User: The site to be covered on this target poses a mixed chemical problem. It is crowded with arginines and lysines, which favor acidic partners and may repel basic ones, yet it also has greasy and aromatic surface (Phe14, Tyr18, Tyr32, Val94) and exposed backbone that wants hydrogen bonds. The target is the ribonuclease P protein component from Chthonomonadales, part of the enzyme that trims precursor tRNAs. The binder is a nanobody, which reaches its target mainly through three loops, CDR1 to CDR3. Residues are counted straight along each chain, not by an antibody scheme.

Target sequence: MLPALNRLRKNRDFRTAYAKGRSHVHPLAVLYILKRRQTEDRLGKPVTGIRIGFVVSKKQGKAVVRNRIKRRLREAIRQGKTLGVTSNLDLIFVGRSGLKDASWSEIQTAIDDLLQRGGLKEARGASPDTNSP
Starting nanobody: QVQLQESGGGLVQAGGSLRLTCALSERIDSFPGLGWFRQPPGKEREFVASLDIVEDKTHYTDSVKGRFTISRDNAENTLYLQMNSLKTEDTAVYYCAAKELSPDDTSDEFQYWGQGTQVTVSS

This is the structural model for those sequences.
């Protein structure tokens, strides 16, 4: 039973995550992570699981290019595995200039690295236990 | 609310140095960009220097290149402008400013501004 991945949309929610969340830096992106205290949106509807926002600078291209970058980031997260996370979390990925030219493998590696350092994913191919006890 | 407060201005002789400080009420690395602007007497406010936090890159107006340095201290939530080899034409009110991250793209405009600090360079 995996939490649904919802889009983070409100300026206020972005501001809160930037101001109070933890951050991790990778050459291709920055990840901000905030544990939410509120469990309802502005309309009173429950908000559970992980909300994800993406920010890509206008310097990286026109809207079509930026939306393609955001779509690739979201897909990399969806294909990844977020282990052990059932908390209400807000994540913001801020794209850096190298993203528009990055290969799919490089984007996946960046996302995996950021999620691992954020405590949201185990290392890829997690280290084997010493033989079965 | 986001607040910015400049300090470190004053009267200095040409050729001298000053360091301006901008204290931010929130974590400095939560802004995609920060900058310094100035308003000379009787003129409109003009760009001086900026720091792109996401890319960790700086930009300067031509008239201050090599003399001014923008920098930051994340632990103190502070932006600096080191001004060396000051000239009388550097006389102005100096403002720090910050950009806001938006949900869909980075804003190119500075939304948060300080009250300003006066720098006067005498000959």
């Amino acid at each position: 039973m995996l939490p649904a991945l919802n889009r983070l949309r409100k300026n206020r929610d972005f501001r809160t995550a930037y101001a109070k969340g933890r951050s991790h830096v990778h050459p291709l992106a920055v990840l901000y992570i905030l544990k939410r205290r509120q469990t309802e949106d502005r309309l009173g509807k429950p908000v559970t699981g992980i909300r994800i926002g993406f920010v890509v600078s206008k310097k990286q291209g026109k809207a079509v290019v930026r939306n393609r970058i955001k779509r690739r980031l979201r897909e990399a997260i969806r294909q990844g595995k977020t282990l052990g996370v059932t908390s209400n979390l807000d994540l913001i990925f801020v794209g850096r200039s190298g993203l528009k030219d990055a290969s799919w493998s490089e984007i996946q590696t960046a996302i995996d690295d950021l999620l691992q350092r954020g405590g949201l994913k185990e290392a890829r191919g997690a280290s084997p236990d010493t033989n079965s006890p | 609310q986001v607040q910015l407060q400049e300090s470190g201005g004053g009267l200095v002789q040409a050729g001298g140095s000053l360091r301006l400080t901008c204290a931010l009420s929130e974590r400095i690395d939560s802004f995609p960009g920060l900058g310094w602007f100035r308003q000379p007497p009787g003129k409109e406010r003009e760009f001086v220097a900026s720091l792109d936090i996401v890319e960790d890159k700086t930009h300067y107006t031509d008239s201050v290149k090599g003399r001014f340095t923008i920098s930051r201290d994340n632990a103190e939530n502070t932006l600096y402008l080191q001004m060396n080899s000051l000239k009388t034409e550097d006389t102005a009110v100096y403002y720090c400013a910050a950009k806001e991250l938006s949900p869909d793209d980075t804003s190119d405009e500075f939304q948060y501004w300080g009250q300003g600090t006066q720098v006067t360079v005498s000959s």

What kind of evidence is there?

Reply: Only computed evidence. None of these nanobodies has been made or tested, and the structures, like the effects on binding, are predictions. Each trial is compared with the incumbent, the best design so far.

User: Trial 1 alters CDR1. Would the p.Ser30Tyr variant hurt the binder's grip on the target?

Reply: Yes, it is predicted to weaken binding, so the starting design remains the incumbent. Its Ser30 hydrogen-bonds to the target's Arg15 and sits against Tyr18. The model can't place Tyr30 with confidence, so the new contacts are unknown. One possible reason is that the bulkier ring disturbs a spot that suits a small polar residue.

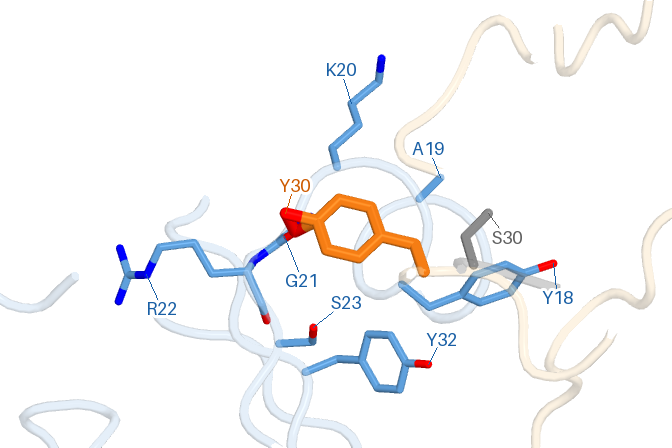
p.Ser30Tyr near the target's Tyr18, Ala19 and Gly21, with the old side chain in gray, the new one in orange and the target in blue. Throughout, dashed lines are the polar contacts of just the one model drawn; the text goes by what most predictions agree on, which may be fewer bonds.

User: I wonder if you could help me understand the effect of p.Arg27Ile in CDR1 and p.Glu55Trp in CDR2, made together in trial 2, on how well the binder recognises the target.

Reply: Recognition is predicted to suffer, and neither change is kept. In the incumbent, Arg27's side chain hydrogen-bonds to the backbone of the target's Tyr18 and Gly21, while Glu55 hydrogen-bonds to Ser97 and lies against Arg96. Neither replacement is confidently placed. Both remove a charged side chain, and isoleucine can't form side-chain hydrogen bonds at all, which may explain the loss. The pair doesn't show which change costs more.

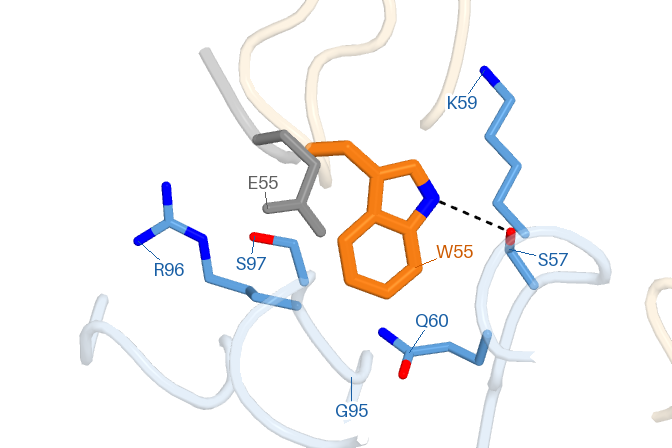
p.Glu55Trp beside the target's Arg96 and Ser97.

User: Trial 3 puts two acids into CDR3, p.Pro103Glu and p.Thr106Asp. Is binding to the target tightened or loosened?

Reply: Tightened, according to the prediction, and both changes carry forward into a new incumbent. Pro103 rests against the target's Arg9, Asn11 and Phe14; Glu103 keeps only Phe14. Thr106 grazes Lys58, and Asp106 has no steady contact. Elsewhere, the binder's Phe31 now lies against Arg15. These contacts don't clearly account for the gain, though added negative charge may suit so basic a surface. Credit can't be divided between the two.

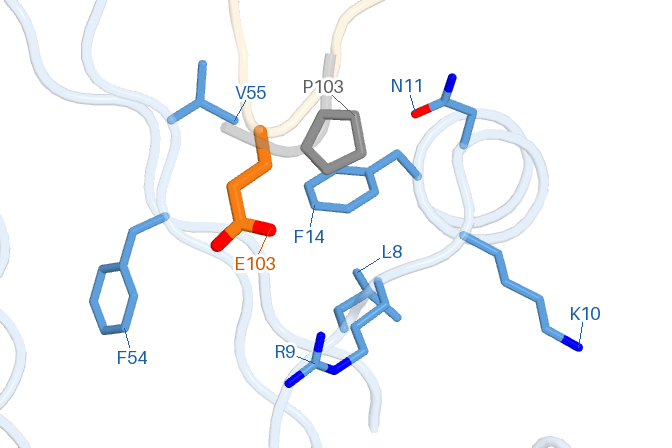
p.Pro103Glu near the target's Asn11 and Phe14.

User: Trial 4 combines p.Ser30Lys in CDR1 with p.Val54Arg in CDR2. Would this double variant hurt the binder's grip?

Reply: Yes, binding is predicted to be far weaker, and the incumbent stands. There, Ser30 hydrogen-bonds to the target's Arg15 through both backbone and side chain, and touches Tyr18. Val54 lies against Val94, and its backbone hydrogen-bonds to Arg96. Neither new side chain has a reliable position. Each brings positive charge close to a target arginine, so repulsion is a plausible cause, but the two effects can't be separated.

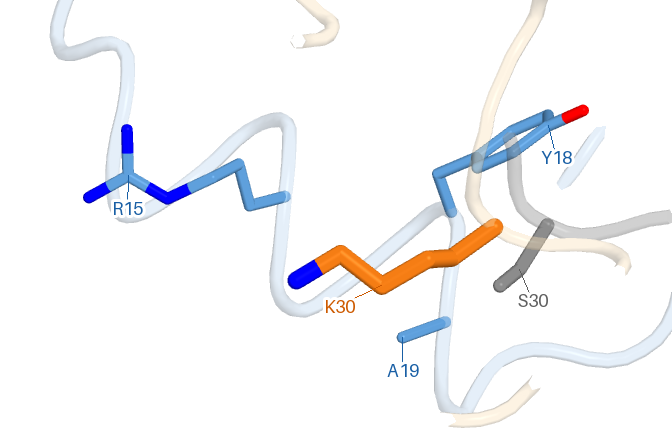
p.Ser30Lys near the target's Arg15, Tyr18 and Ala19.

User: I'd also like to understand trial 5, p.Ser30Ala on its own. What does it do to recognition?

Reply: Recognition is predicted to suffer badly, so Ser30 stays. The incumbent's serine has the same contacts with the target's Arg15 and Tyr18 as before. Alanine is nearly as small but lacks the hydroxyl, so it can't replace the side-chain hydrogen bond to Arg15. That may be part of the cost, although the model doesn't place Ala30 confidently.

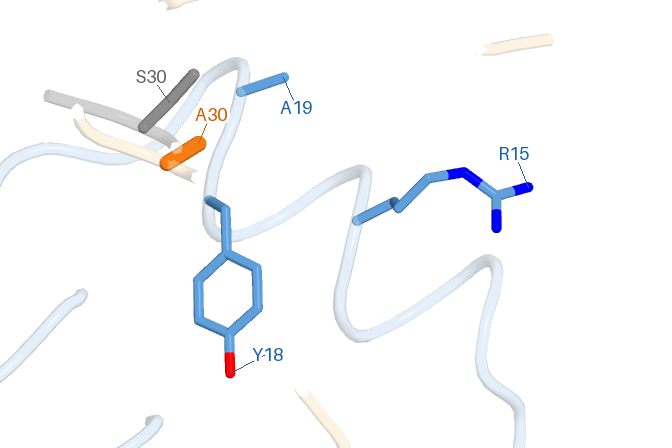
p.Ser30Ala near the target's Arg15 and Tyr18.

User: Trial 6 makes CDR1 more basic, with p.Asp29Lys and p.Pro32Arg. With both in place, is binding tightened or loosened?

Reply: Tightened, the model suggests, and both changes join the incumbent. Asp29 makes a backbone hydrogen bond to the target's Tyr32. Lys29 keeps it and adds a side-chain hydrogen bond to the backbone of Gly21, a likely contribution to the gain. Pro32 has no steady contact, and Arg32 merely brushes Ser57. There are losses too: Ser30's hydrogen bond to Arg15, Phe31's contact with Arg15, and a salt bridge from the binder's Asp52 to Lys59. The changes are not tested apart.

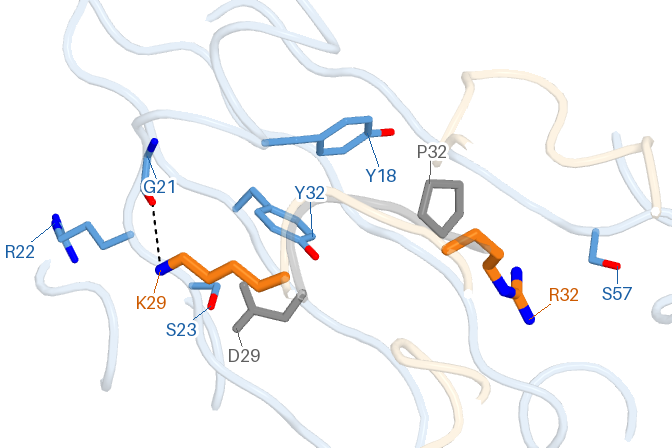
p.Asp29Lys and p.Pro32Arg near the target's Gly21, Tyr32 and Ser57.

User: Would trial 7, p.Arg27Lys in CDR1 plus p.Leu101Asn in CDR3, hurt the grip?

Reply: Yes, weaker binding is predicted, and neither change is adopted. Arg27 hydrogen-bonds to the backbone of the target's Tyr18, Ala19 and Gly21; Lys27 just skims Ala19. Leu101 sits against Tyr18, Tyr32 and Val94, whereas Asn101 keeps Tyr18 alone, adding a backbone hydrogen bond to it. New salt bridges from the binder's Glu100 to Arg15 and Glu103 to Lys70 don't offset the loss. Keeping the charge at 27 without arginine's hydrogen bonds, and putting a polar group at 101, may both hurt.

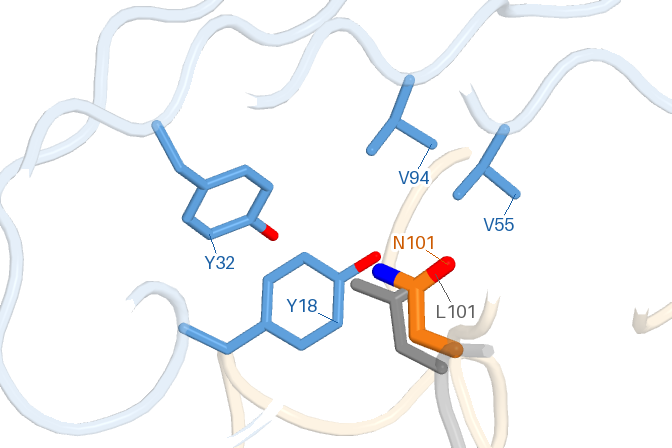
p.Leu101Asn near the target's Tyr18, Tyr32 and Val94.

User: Trial 8 also alters CDR3, pairing p.Leu101Trp with p.Asp105Val. How does recognition fare?

Reply: It is predicted to fare much worse, so the incumbent is unchanged. Leu101 has its greasy contacts with the target's Tyr18, Tyr32 and Val94, while Asp105 lightly touches Ser57 and Lys58. Neither new residue is placed with confidence. Tryptophan may be too large for leucine's place, and valine gives up a negative charge near a lysine, but the pair leaves the main cause open.

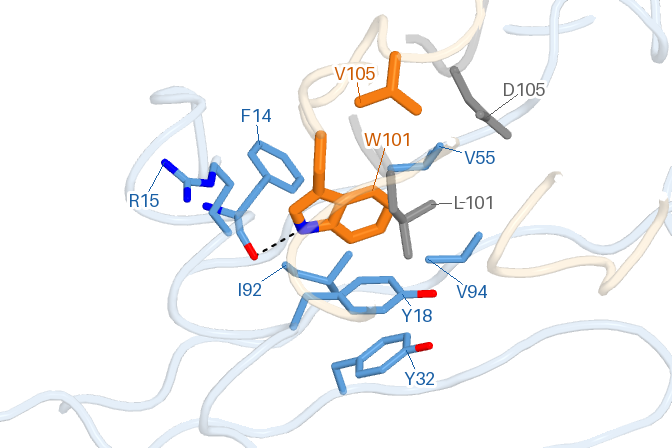
p.Leu101Trp and p.Asp105Val near the target's Tyr18, Tyr32 and Val94.

User: With p.Glu55Thr, the single CDR2 change of trial 9, is binding tightened or loosened?

Reply: Loosened, and by a wide margin, in the prediction; Glu55 stays. Its side chain hydrogen-bonds to the target's Ser97, its backbone to Arg96, and it rests against both residues. Thr55 has no dependable position. Threonine is shorter and uncharged, and the missing negative charge beside Arg96 is a reasonable suspect.

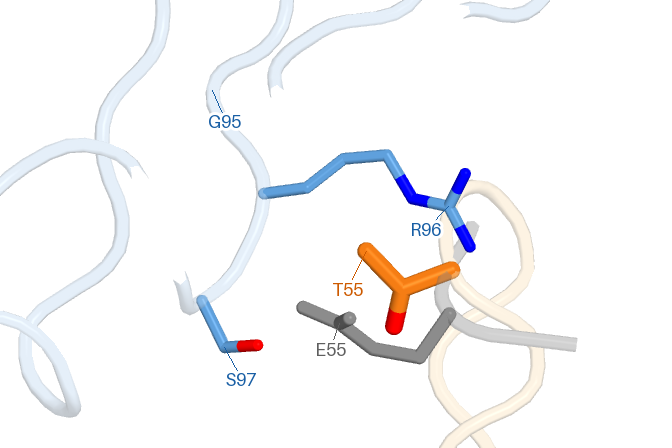
p.Glu55Thr near the target's Gly95, Arg96 and Ser97.

User: Trial 10 returns to p.Ser30Tyr, now on the current incumbent. Would it hurt the grip here?

Reply: No, it is predicted to improve it, and Tyr30 becomes part of the incumbent. In this background Ser30 touches only the target's Tyr18, having already lost its hydrogen bonds to Arg15. Tyr30 lies against Arg15, Tyr18 and Ala19, so the larger aromatic surface probably helps. The binder's Glu26 loses a salt bridge with Arg15, while Glu103 gains one with Lys70. The same change did poorly on the starting design, so its value depends on its surroundings.

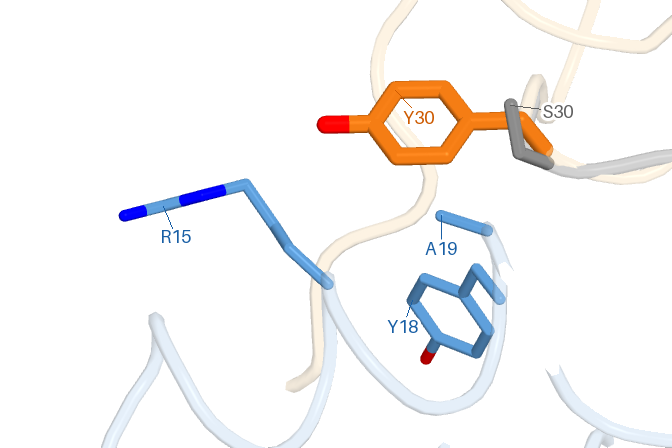
p.Ser30Tyr near the target's Arg15, Tyr18 and Ala19.

User: Trial 11 is p.Asp108Pro, late in CDR3. What is its effect on recognition?

Reply: Recognition looks essentially the same in the prediction, and the incumbent keeps Asp108. The aspartate forms a salt bridge with the target's Lys59; Pro108 has no steady contact. That salt bridge therefore seems to add little, perhaps because it is offset by other interactions.

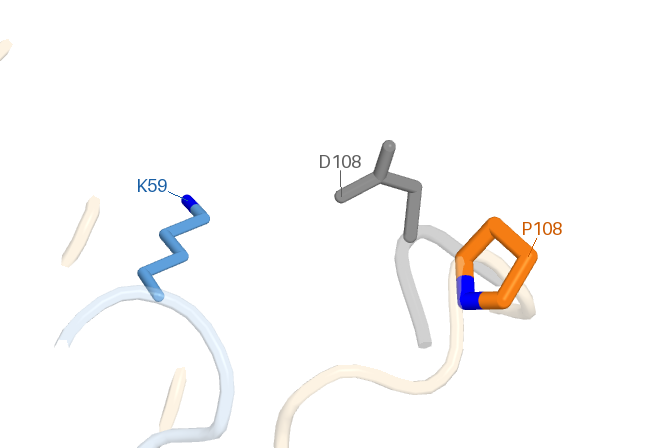
p.Asp108Pro near the target's Lys59.

User: Trial 12 joins p.Tyr30Leu in CDR1 to p.Asp108Gln in CDR3. Tightened or loosened?

Reply: Much loosened, by the model's estimate, and neither change is kept. Leu30 still meets the target's Arg15 and Tyr18 but loses Ala19. Gln108 merely brushes Lys59 in place of the salt bridge. Arg27 also loses its hydrogen bonds to the backbone of Tyr18 and Gly21. Since losing Asp108 costs little in trial 11, the loss of tyrosine's aromatic ring is the likelier problem, though this pair doesn't prove it.

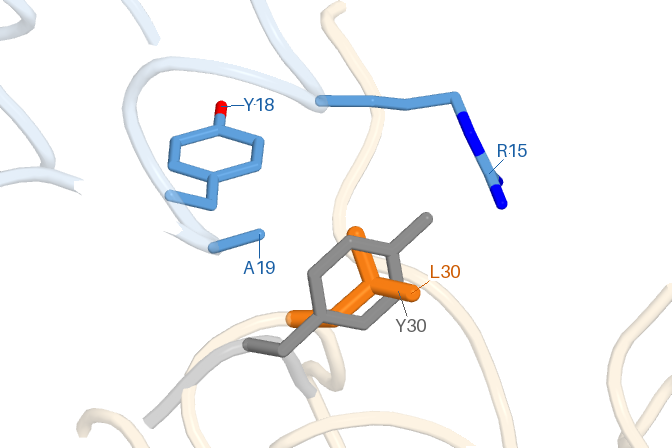
p.Tyr30Leu near the target's Arg15, Tyr18 and Ala19.

User: Would p.Glu100Ile, the CDR3 change in trial 13, hurt the grip?

Reply: No, binding is predicted to hold steady, and Glu100 remains. Both the glutamate and the isoleucine have only slight contact with the target's Arg15, which fits the small effect. Elsewhere, the binder's Asp105 settles against Ser57, and Glu103 loses its salt bridge with Lys70.

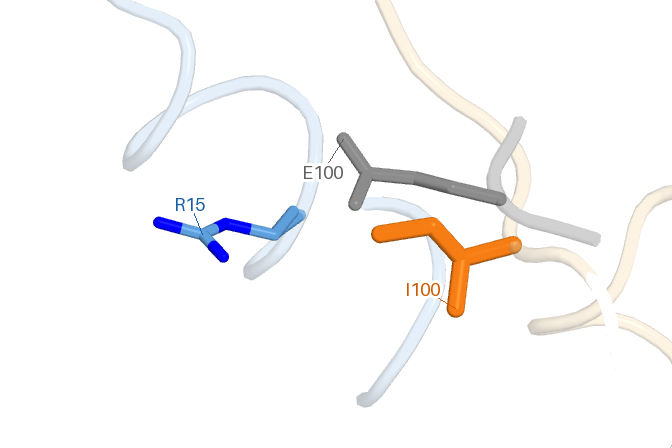
p.Glu100Ile near the target's Arg15.

User: Trial 14 is p.Glu103Pro, which restores the starting residue in CDR3. What happens to recognition?

Reply: Recognition is predicted to improve, and Pro103 enters the incumbent. Glu103 touches the target's Phe14 and has a salt bridge with Lys70. Pro103 gives up that bridge and lies against Asn11 and Phe14. Here a compact nonpolar residue seems to suit Phe14 better than an acid, so the gain in trial 3 can't be read as a general preference for Glu103.

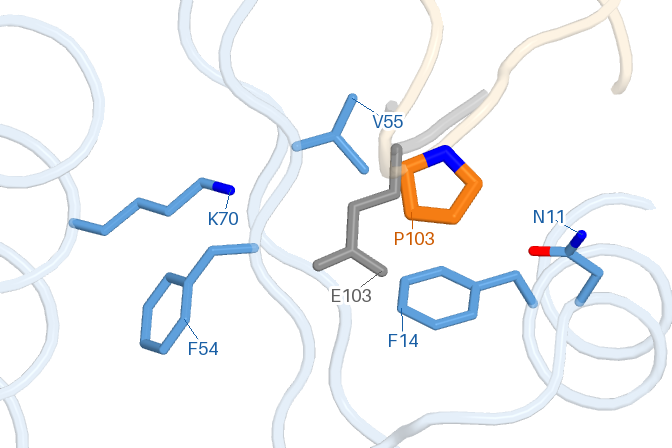
p.Glu103Pro near the target's Asn11, Phe14 and Lys70.

User: Trial 15 brings in two phenylalanines, p.Tyr30Phe in CDR1 and p.Val54Phe in CDR2. Is binding tightened or loosened?

Reply: Loosened, and heavily, in the prediction, so both are dropped. Phe30 keeps tyrosine's contacts with the target's Arg15, Tyr18 and Ala19. Phe54 keeps Val54's contact with Val94 and its backbone hydrogen bond to Arg96, and adds Val30 and Tyr32. Glu55 loses its backbone hydrogen bond to Arg96. That one loss hardly explains so large a drop, and the contacts don't show which phenylalanine is to blame.

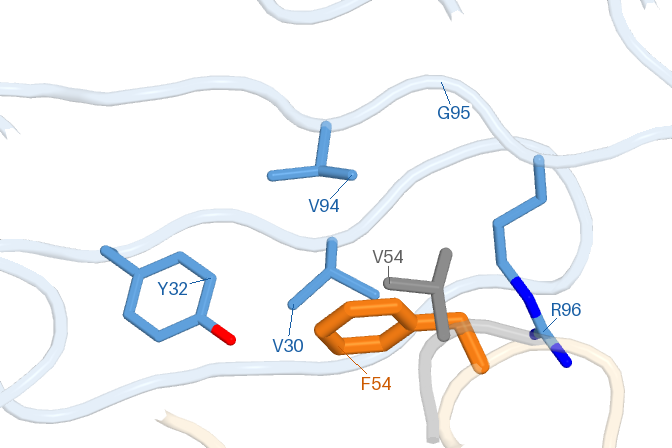
p.Val54Phe near the target's Val30, Tyr32, Val94 and Arg96.

User: Would trial 16, p.Arg27Ser in CDR1 with p.Lys57Phe in CDR2, hurt the grip?

Reply: Yes, far weaker binding is predicted, and the incumbent holds. Arg27 has its hydrogen bonds to the backbone of the target's Tyr18, Ala19 and Gly21, and also lies against Lys20. Ser27 is left skimming Ala19, probably because it is too short. Lys57 barely meets Ser97, and Phe57 meets nothing steadily. The loss at 27 looks larger, but the changes come together.

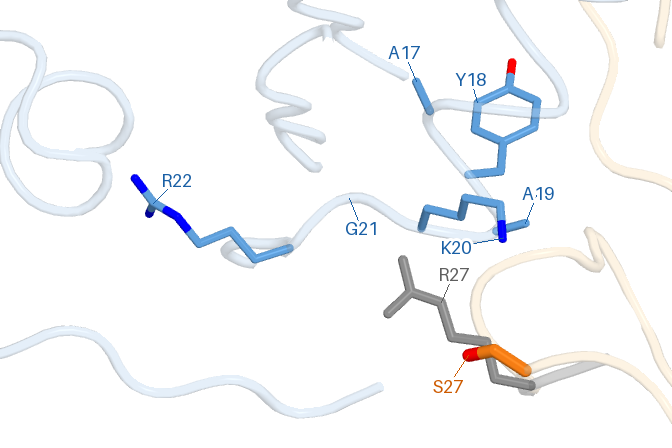
p.Arg27Ser near the target's Tyr18, Ala19, Lys20 and Gly21.

User: And trial 17, p.Glu55Asp in CDR2: how does it affect recognition?

Reply: Hardly at all, in the prediction, and the incumbent keeps Glu55. Asp55 still rests against the target's Arg96 and Ser97 and hydrogen-bonds to Ser97's backbone, but loses the other hydrogen bonds. Its negative charge is preserved, which may be why it holds up where threonine does not.

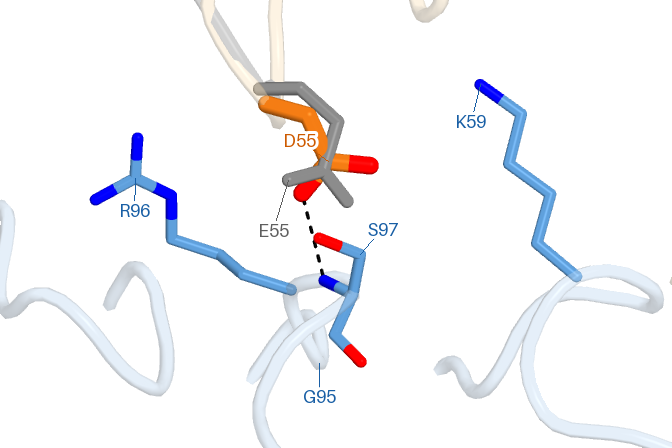
p.Glu55Asp near the target's Arg96 and Ser97.

User: Which design ends up best overall?

Reply: The incumbent from trial 14, predicted to bind far better than the start. It differs from it by p.Asp29Lys, p.Ser30Tyr, p.Pro32Arg and p.Thr106Asp.

Final nanobody: QVQLQESGGGLVQAGGSLRLTCALSERIKYFRGLGWFRQPPGKEREFVASLDIVEDKTHYTDSVKGRFTISRDNAENTLYLQMNSLKTEDTAVYYCAAKELSPDDDSDEFQYWGQGTQVTVSS

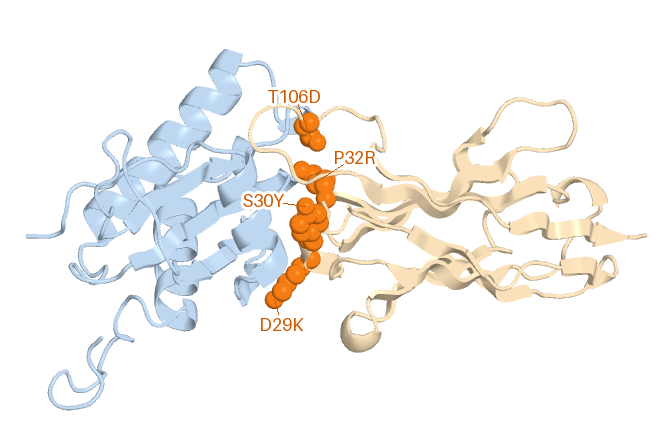
The whole final complex, with the target in pale blue, the binder in pale orange and the side chains that differ from the start as orange spheres.

User: So what does this target want from a binder?

Reply: The predictions favor a CDR1 that pairs hydrogen bonding with an aromatic ring. Binder position 27 favors arginine, which reaches the backbone of the target's Tyr18, Ala19 and Gly21; isoleucine, lysine and serine all accompany losses, though always beside a second change. Lysine at 29 appears useful, but is tested only with Arg32. Position 30 favors tyrosine once those two are present, and serine before that.

In CDR2, position 55 wants an acid beside Arg96 and Ser97: aspartate matches glutamate, while threonine alone is costly. Valine at 54 is the safer choice, since arginine and phenylalanine both appear in much weaker pairs.

In CDR3, leucine at 101 suits the greasy patch of Tyr18, Tyr32 and Val94, with asparagine and tryptophan seen only in losing pairs. Proline at 103 suits Phe14 in the final background. The acids at 100 and 108 look replaceable despite their basic neighbors. So the predictions advise against trading a well-fitted contact for an extra salt bridge, or assuming that more contacts mean tighter binding.